Designing a nanobody against UDP-N-acetyl-D-glucosamine 6-dehydrogenase

The target is UDP-N-acetyl-D-glucosamine 6-dehydrogenase from a Lachnospiraceae bacterium, possibly a single domain of it: MNRYEKSLKNAKILIIGVSYKQDIDDYRESPALRVISILQRYNANVEYYDPWVSEYIYMGEKYFSISEINESILRIYDMVMITAAHSNIDYELVQKNAKVIFDTKNVMKYIKNRDNIEVL

The starting nanobody, numbered sequentially along its chain, is: EVQLQASGGGLVQAGGSLRLSCAASGSIFLTYSMAWYRQSPGKERELVAKSLLWVTDYADSVKGRFTISNDAAKNTVDLQMNSLKPEDTAVYYCNAQAEDAEFVDEDDLNVWGQGTQVTVSS

All structures and effects described here are computed predictions, not measurements.

Problem: What happens with phenylalanine in place of the binder's Leu53, in CDR2?

Solution: Computed binding goes up, and this design becomes the parent sequence for further mutations. Leucine reaches only the target's Leu39. Phenylalanine also meets Val35 and Ile38 on the same helix, and Met81 and Phe102 on the strands. The larger ring probably fills a hydrophobic pocket that leucine leaves partly empty.

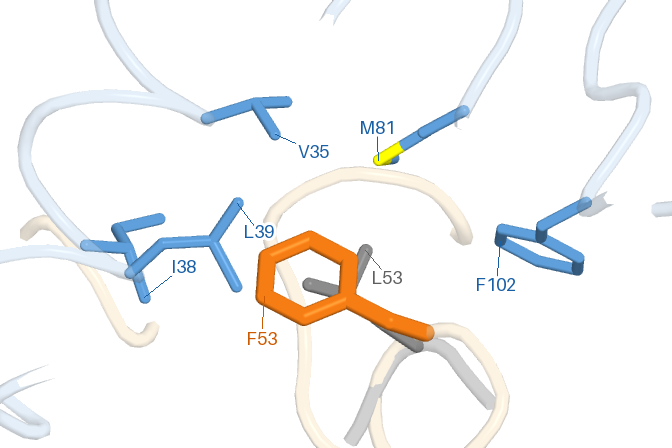
Phenylalanine (orange) in place of Leu53 (gray), with target residues Val35, Ile38, Leu39, Met81 and Phe102 in blue. Throughout, dashed lines are the polar contacts of just the one model drawn; the discussion ignores those that don't recur across predictions.

Problem: How does the binder fare with valine in place of Leu30 in CDR1 and leucine in place of Phe103 in CDR3?

Solution: It ranks worse, so the parent sequence stays. Valine keeps leucine's contacts with the target's Val35, Thr104 and Leu120. Leu103 still lies against the target's Arg34 but loses Tyr58. That lost aromatic contact may matter, though the two mutations cannot be judged separately.

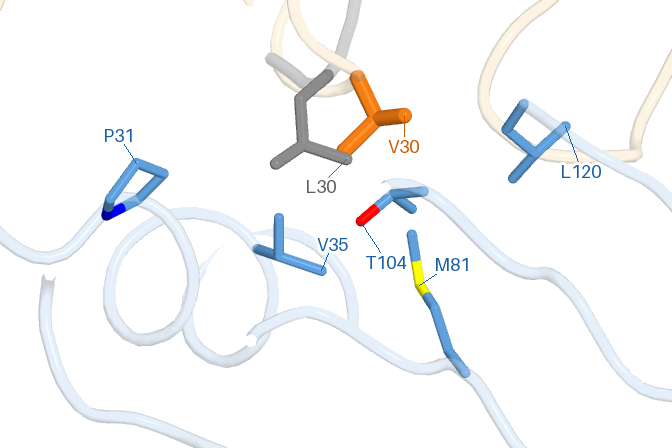
Valine in place of Leu30, near the target's Val35, Thr104 and Leu120.

Problem: What about leucine in place of the binder's Phe53, together with proline in place of Asp105 in CDR3?

Solution: The pair underperforms in silico and is dropped. Position 53 falls back from the whole pocket to the target's Leu39 alone, while neither residue at 105 makes lasting contact. The first design suggests that losing the ring is costly, although proline may contribute too.

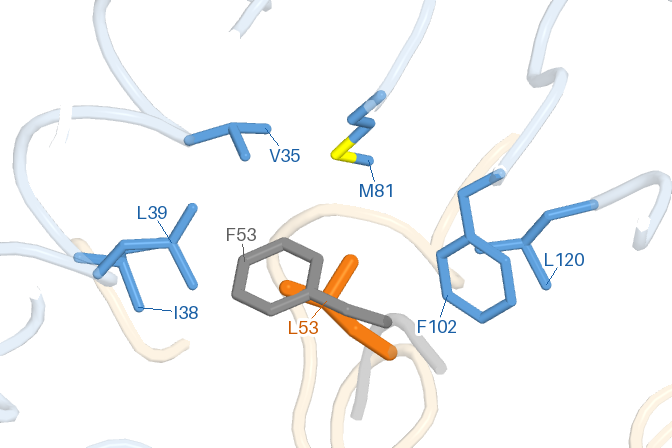
Leucine in place of Phe53, beside the target's Val35, Ile38, Leu39, Met81 and Phe102.

Problem: What does lysine in place of the binder's Phe53 do?

Solution: Computed binding goes down sharply, and Phe53 is retained. The model cannot place this binder with confidence, so there are no new contacts to inspect. Burying a charge among the nonpolar target residues that surround phenylalanine is a likely obstacle.

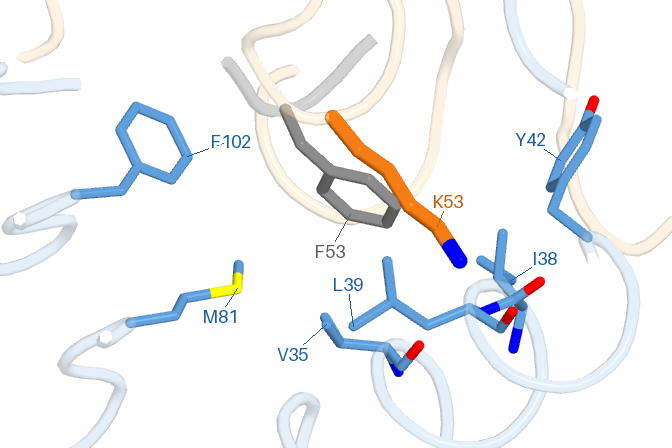
Lysine in place of Phe53, laid onto the parent's pose near the target's Val35, Ile38, Leu39, Met81 and Phe102.

Problem: How does the binder respond to leucine in place of Val55 in CDR2 and isoleucine in place of Leu109 in CDR3?

Solution: This design is expected to be a stronger binder, and both mutations enter the parent sequence. Leu55 touches the same target helix residues as valine: Tyr4, Ser7 and Leu8. Position 109 has no stable contact before or after. The binder's Leu52 gains a backbone hydrogen bond to Tyr4, so CDR2 may sit more snugly, but neither mutation can take the credit alone.

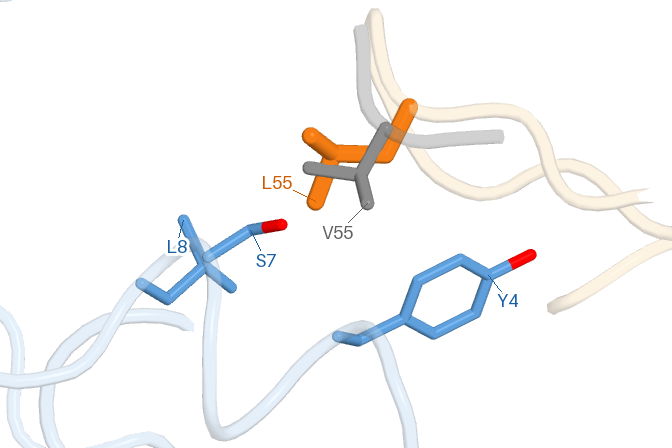
Leucine in place of Val55, with the target's Tyr4, Ser7 and Leu8.

Problem: What follows from tyrosine in place of the binder's Ser33 in CDR1 and glycine in place of its Phe103?

Solution: The design ranks far worse and is set aside. Serine only grazes the target's Tyr4, whereas tyrosine rests against it and hydrogen-bonds to Tyr42. The binder's Glu99 also gains a salt bridge to Arg41. However, glycine gives up most of phenylalanine's contact with the target's Arg34. The binder also loses the Leu52 hydrogen bond to Tyr4, along with contacts from Leu30 to Leu120 and from Leu55 to Ser7. Either mutation could be responsible.

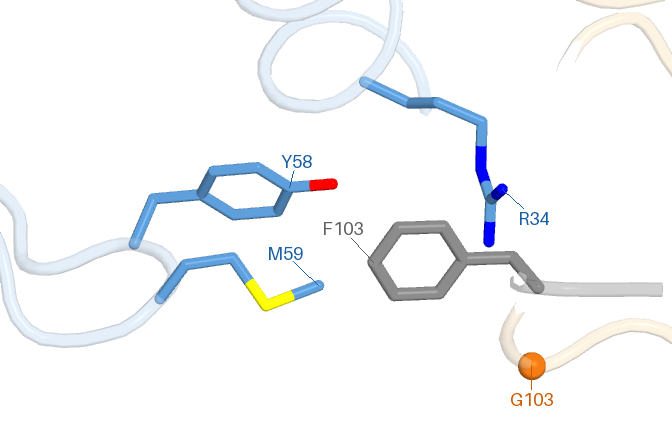
Glycine in place of Phe103, near the target's Arg34, Tyr58 and Met59.

Problem: What is the effect of phenylalanine in place of the binder's Lys50 in CDR2 and tryptophan in place of Asp100 in CDR3?

Solution: Together they are expected to hurt badly, and neither is kept. No reliable complex is predicted. In the parent, Lys50 lies against the target's Tyr4 and makes a backbone hydrogen bond with it, while Asp100 touches Ile38 and forms a salt bridge with Arg34. Tryptophan cannot supply that charge pairing, and either new ring might crowd the interface.

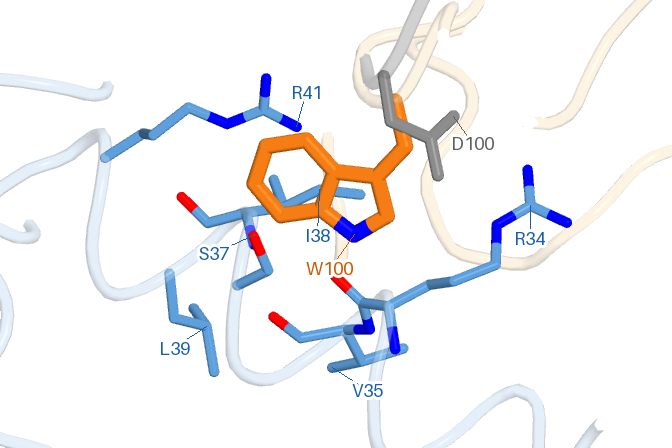
Tryptophan in place of Asp100, laid onto the parent's pose near the target's Arg34, Ile38 and Arg41.

Problem: What happens with proline in place of the binder's Leu52, in CDR2?

Solution: The design underperforms in silico by a wide margin, leaving the parent sequence unchanged. Leucine contacts the target's Tyr4 and Tyr42 and has a backbone hydrogen bond to Tyr4, while the proline variant finds no dependable placement. Proline lacks a backbone NH and restricts the chain, which could upset the local fit.

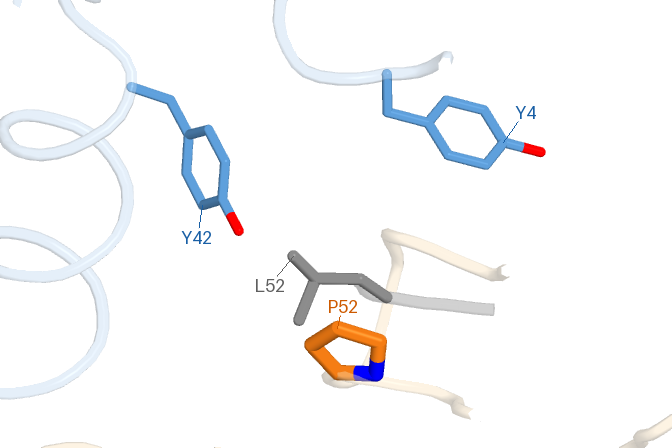
Proline in place of Leu52, with the target's Tyr4 and Tyr42.

Problem: And with tyrosine in place of the binder's Leu52?

Solution: Computed binding again goes down steeply, so leucine stays. Tyrosine preserves the hydrogen bond and contact with the target's Tyr4 but trades Tyr42 for Ile38. The binder's Phe53 loses Ile38 and picks up Leu120, while Leu30 loses Leu120 and Thr31 loses Arg34. The ring seems to displace its neighbors, and the backbone bond alone is apparently not enough.

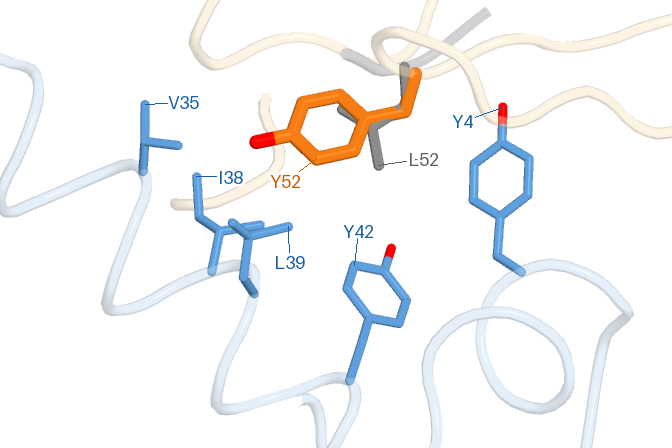
Tyrosine in place of Leu52, among the target's Tyr4, Ile38 and Tyr42.

Problem: How does alanine in place of the binder's Ser33 perform?

Solution: It is expected to give a much weaker binder and is not adopted. Serine's light touch on the target's Tyr4 disappears. The binder's Asp100 loses its salt bridge to Arg34 and instead hydrogen-bonds to Ser37, which Phe103 now also touches. The binder's Thr31 loses Ile38, and Leu55 loses Ser7. Serine's modest contact hardly explains so large an effect, but its small polar side chain may help position the loops.

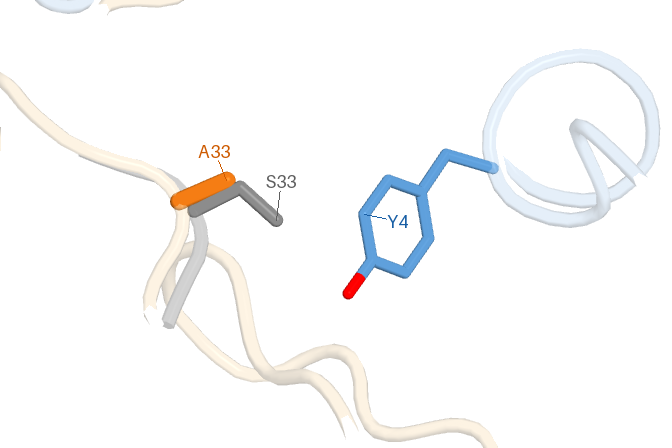
Alanine in place of Ser33, beside the target's Tyr4.

Problem: What comes of threonine in place of the binder's Leu30?

Solution: This design ranks worse, and Leu30 remains. Threonine keeps the target's Val35 and adds Pro31 but loses the loop residues Thr104 and Leu120. The binder's Phe29 now meets Met81 and Thr104, and Trp54 meets Leu39, but Thr31 loses Arg34 and Ile38, and Leu55 loses Ser7. Together with the earlier valine design, this hints that CDR1 sits better with the longer leucine than with a short, branched side chain.

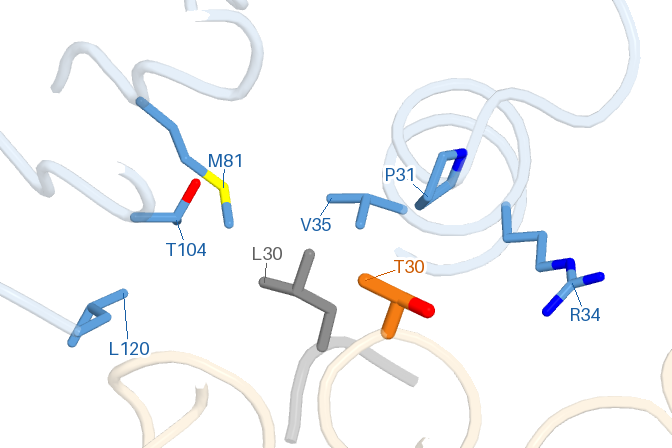
Threonine in place of Leu30, near the target's Pro31, Val35, Thr104 and Leu120.

Problem: What does tryptophan in place of the binder's Phe53 do?

Solution: It outperforms the parent in silico and is carried forward. Tryptophan meets the same target residues, Val35, Ile38, Leu39, Met81 and Phe102, and its broader ring plausibly fills the pocket more completely. The binder's Ser33 gains a hydrogen bond to Tyr4, although Leu52 loses Tyr42 and Leu55 loses Ser7.

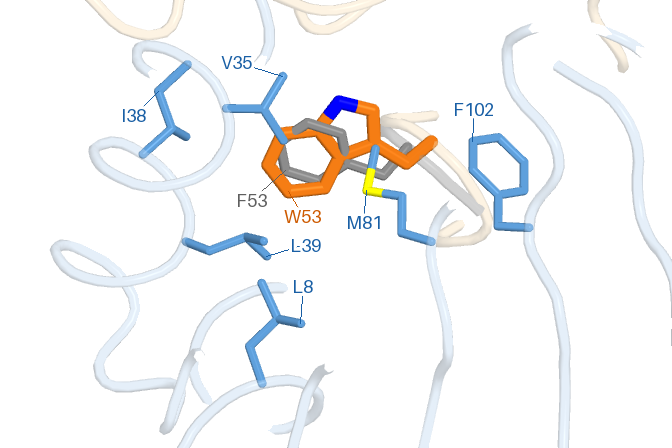
Tryptophan in place of Phe53, among the target's Val35, Ile38, Leu39, Met81 and Phe102.

Problem: How does the binder fare with glutamate in place of Ser51 and glutamine in place of Leu52, both in CDR2?

Solution: Computed binding goes down greatly, and the pair is discarded. Both parent residues make backbone hydrogen bonds to the target's Tyr4, and leucine also rests against it. The variant's position on the target is uncertain. Added charge at 51 or lost hydrophobic character at 52 could each be the cause.

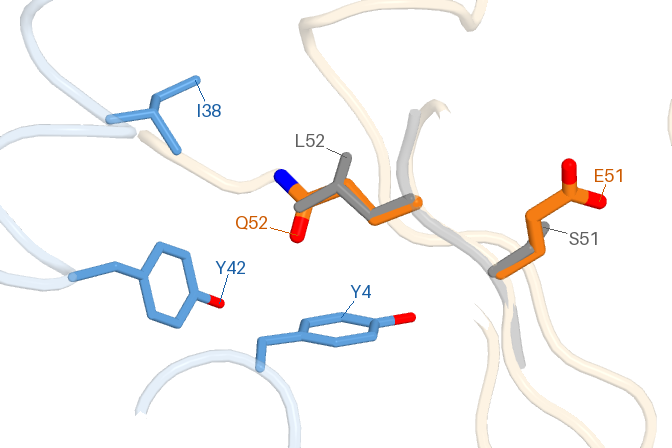
Glutamate in place of Ser51 and glutamine in place of Leu52, laid onto the parent's pose near the target's Tyr4, Ile38 and Tyr42.

Problem: What about lysine in place of the binder's Leu52?

Solution: The mutation is expected to hurt severely, so the parent sequence stands. No trustworthy arrangement emerges to replace leucine's contacts with the target's Tyr4. Taken with proline, tyrosine and glutamine, this suggests that the position needs a medium-sized nonpolar side chain on an ordinary backbone.

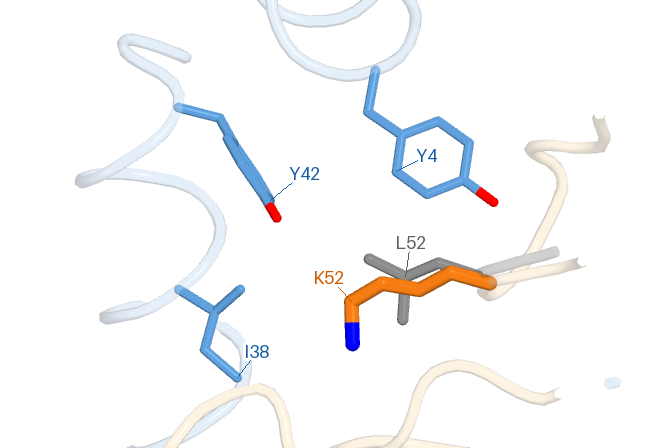
Lysine in place of Leu52, with the target's Tyr4, Ile38 and Tyr42.

Problem: What results from valine in place of the binder's Lys50 and alanine in place of its Leu55?

Solution: The design is expected to be a weaker binder and is not kept. Valine retains the target's Tyr4 and adds Arg3, while alanine retains Tyr4 but loses Leu8. The binder's Ser33, Ser51 and Leu52 all lose their hydrogen bonds to Tyr4, with Ser33 bonding to Arg3 instead, and Leu30 gains Met81. A looser hold on Tyr4 may explain the drop, though it cannot be assigned to one mutation.

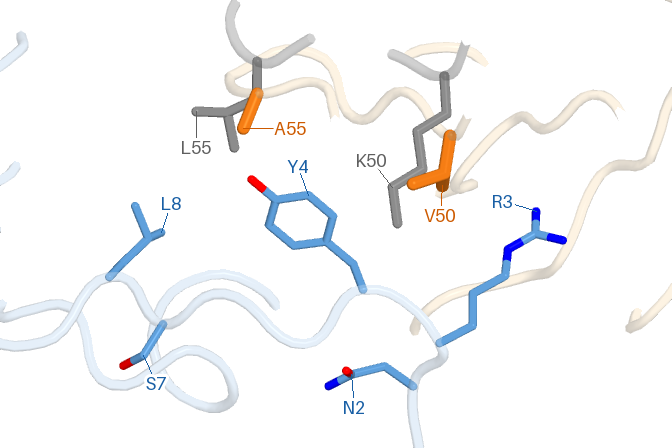
Valine in place of Lys50 and alanine in place of Leu55, near the target's Arg3, Tyr4 and Leu8.

Problem: What is the effect of glutamate in place of the binder's Asp57, in CDR2?

Solution: Computed binding is about the same, and the parent keeps aspartate. Both residues touch the target's Arg3, but only aspartate forms a salt bridge. That bridge may contribute little, or a nearby negative charge may suffice.

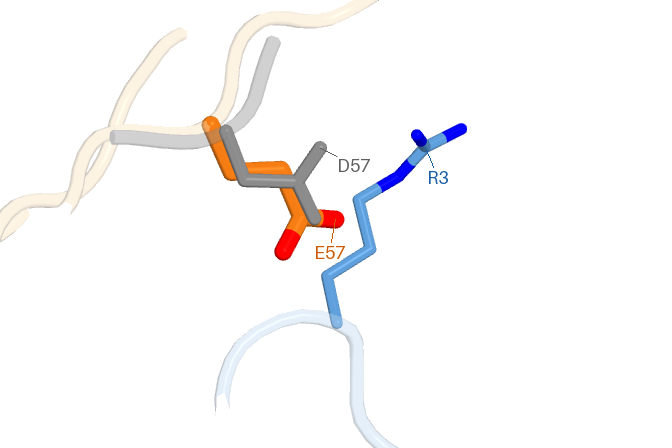
Glutamate in place of Asp57, beside the target's Arg3.

Problem: What happens with proline in place of the binder's Thr31 in CDR1 and isoleucine in place of Val104 in CDR3?

Solution: The design ranks much worse, and both mutations are dropped. Threonine sits against the target's Arg34 and Ile38, which proline only brushes. Valine's faint contact with Arg34 vanishes with isoleucine. The binder's Leu30 also loses Leu120, Trp53 loses Phe102, and Trp54 loses Ile13. Proline may distort CDR1 and unseat the tryptophans, but its effect is not isolated.

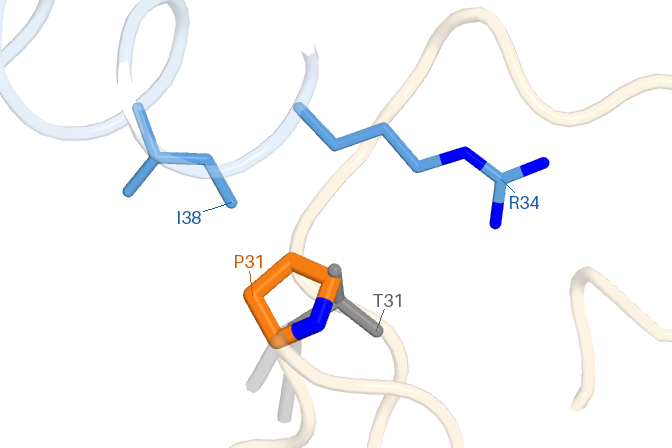
Proline in place of Thr31, with the target's Arg34 and Ile38.

Problem: How does tyrosine in place of the binder's Trp54, in CDR2, perform?

Solution: It underperforms heavily in silico, so tryptophan stays. Tyrosine keeps the target's Met79 and Phe102 but loses Leu8 and Ile13. The smaller, more polar ring probably cannot span this hydrophobic patch between helix and strands.

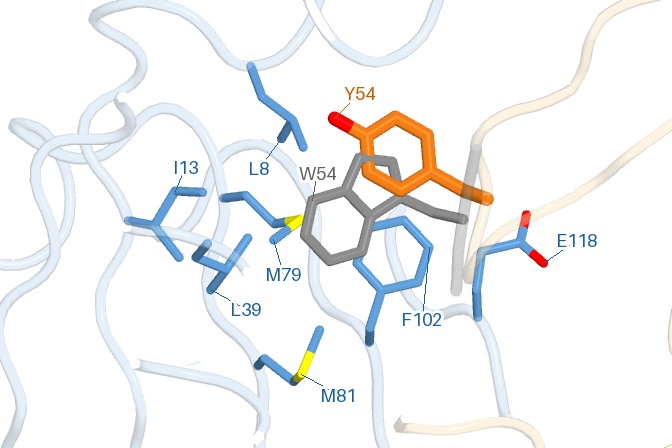
Tyrosine in place of Trp54, near the target's Leu8, Ile13, Met79 and Phe102.

The best design overall has tryptophan in place of Leu53, leucine in place of Val55 and isoleucine in place of Leu109. It ranks far better than the start, and its interface is predicted with confidence.

Its sequence is: EVQLQASGGGLVQAGGSLRLSCAASGSIFLTYSMAWYRQSPGKERELVAKSLWWLTDYADSVKGRFTISNDAAKNTVDLQMNSLKPEDTAVYYCNAQAEDAEFVDEDDINVWGQGTQVTVSS

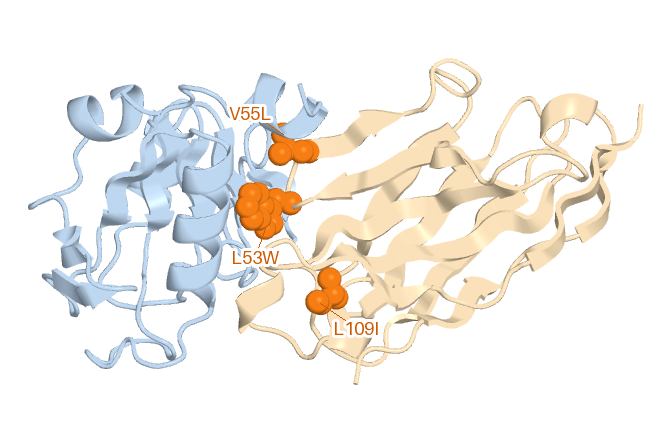
The final complex, with the target pale blue, the binder pale orange and side chains that differ from the start as orange spheres.

For this target, the predictions favor two large aromatic side chains in the binder's CDR2. Trp53 fills the pocket of target residues Val35, Ile38, Leu39, Met81 and Phe102, while Trp54 covers Leu8, Ile13, Met79 and Phe102. They also favor a close fit around the target's Tyr4, with leucine at binder position 52, a small polar serine at 33 and backbone hydrogen bonds from 51 and 52. Leucine suits position 30 and, on less direct evidence, position 55. The binder's Thr31 and its Asp100 salt bridge to the target's Arg34 appear worth keeping, though neither is tested alone, while position 57 accepts either acidic residue. The predictions argue against lysine at 52 or 53, proline or tyrosine at 52, and smaller side chains at 30, 33, 53 or 54.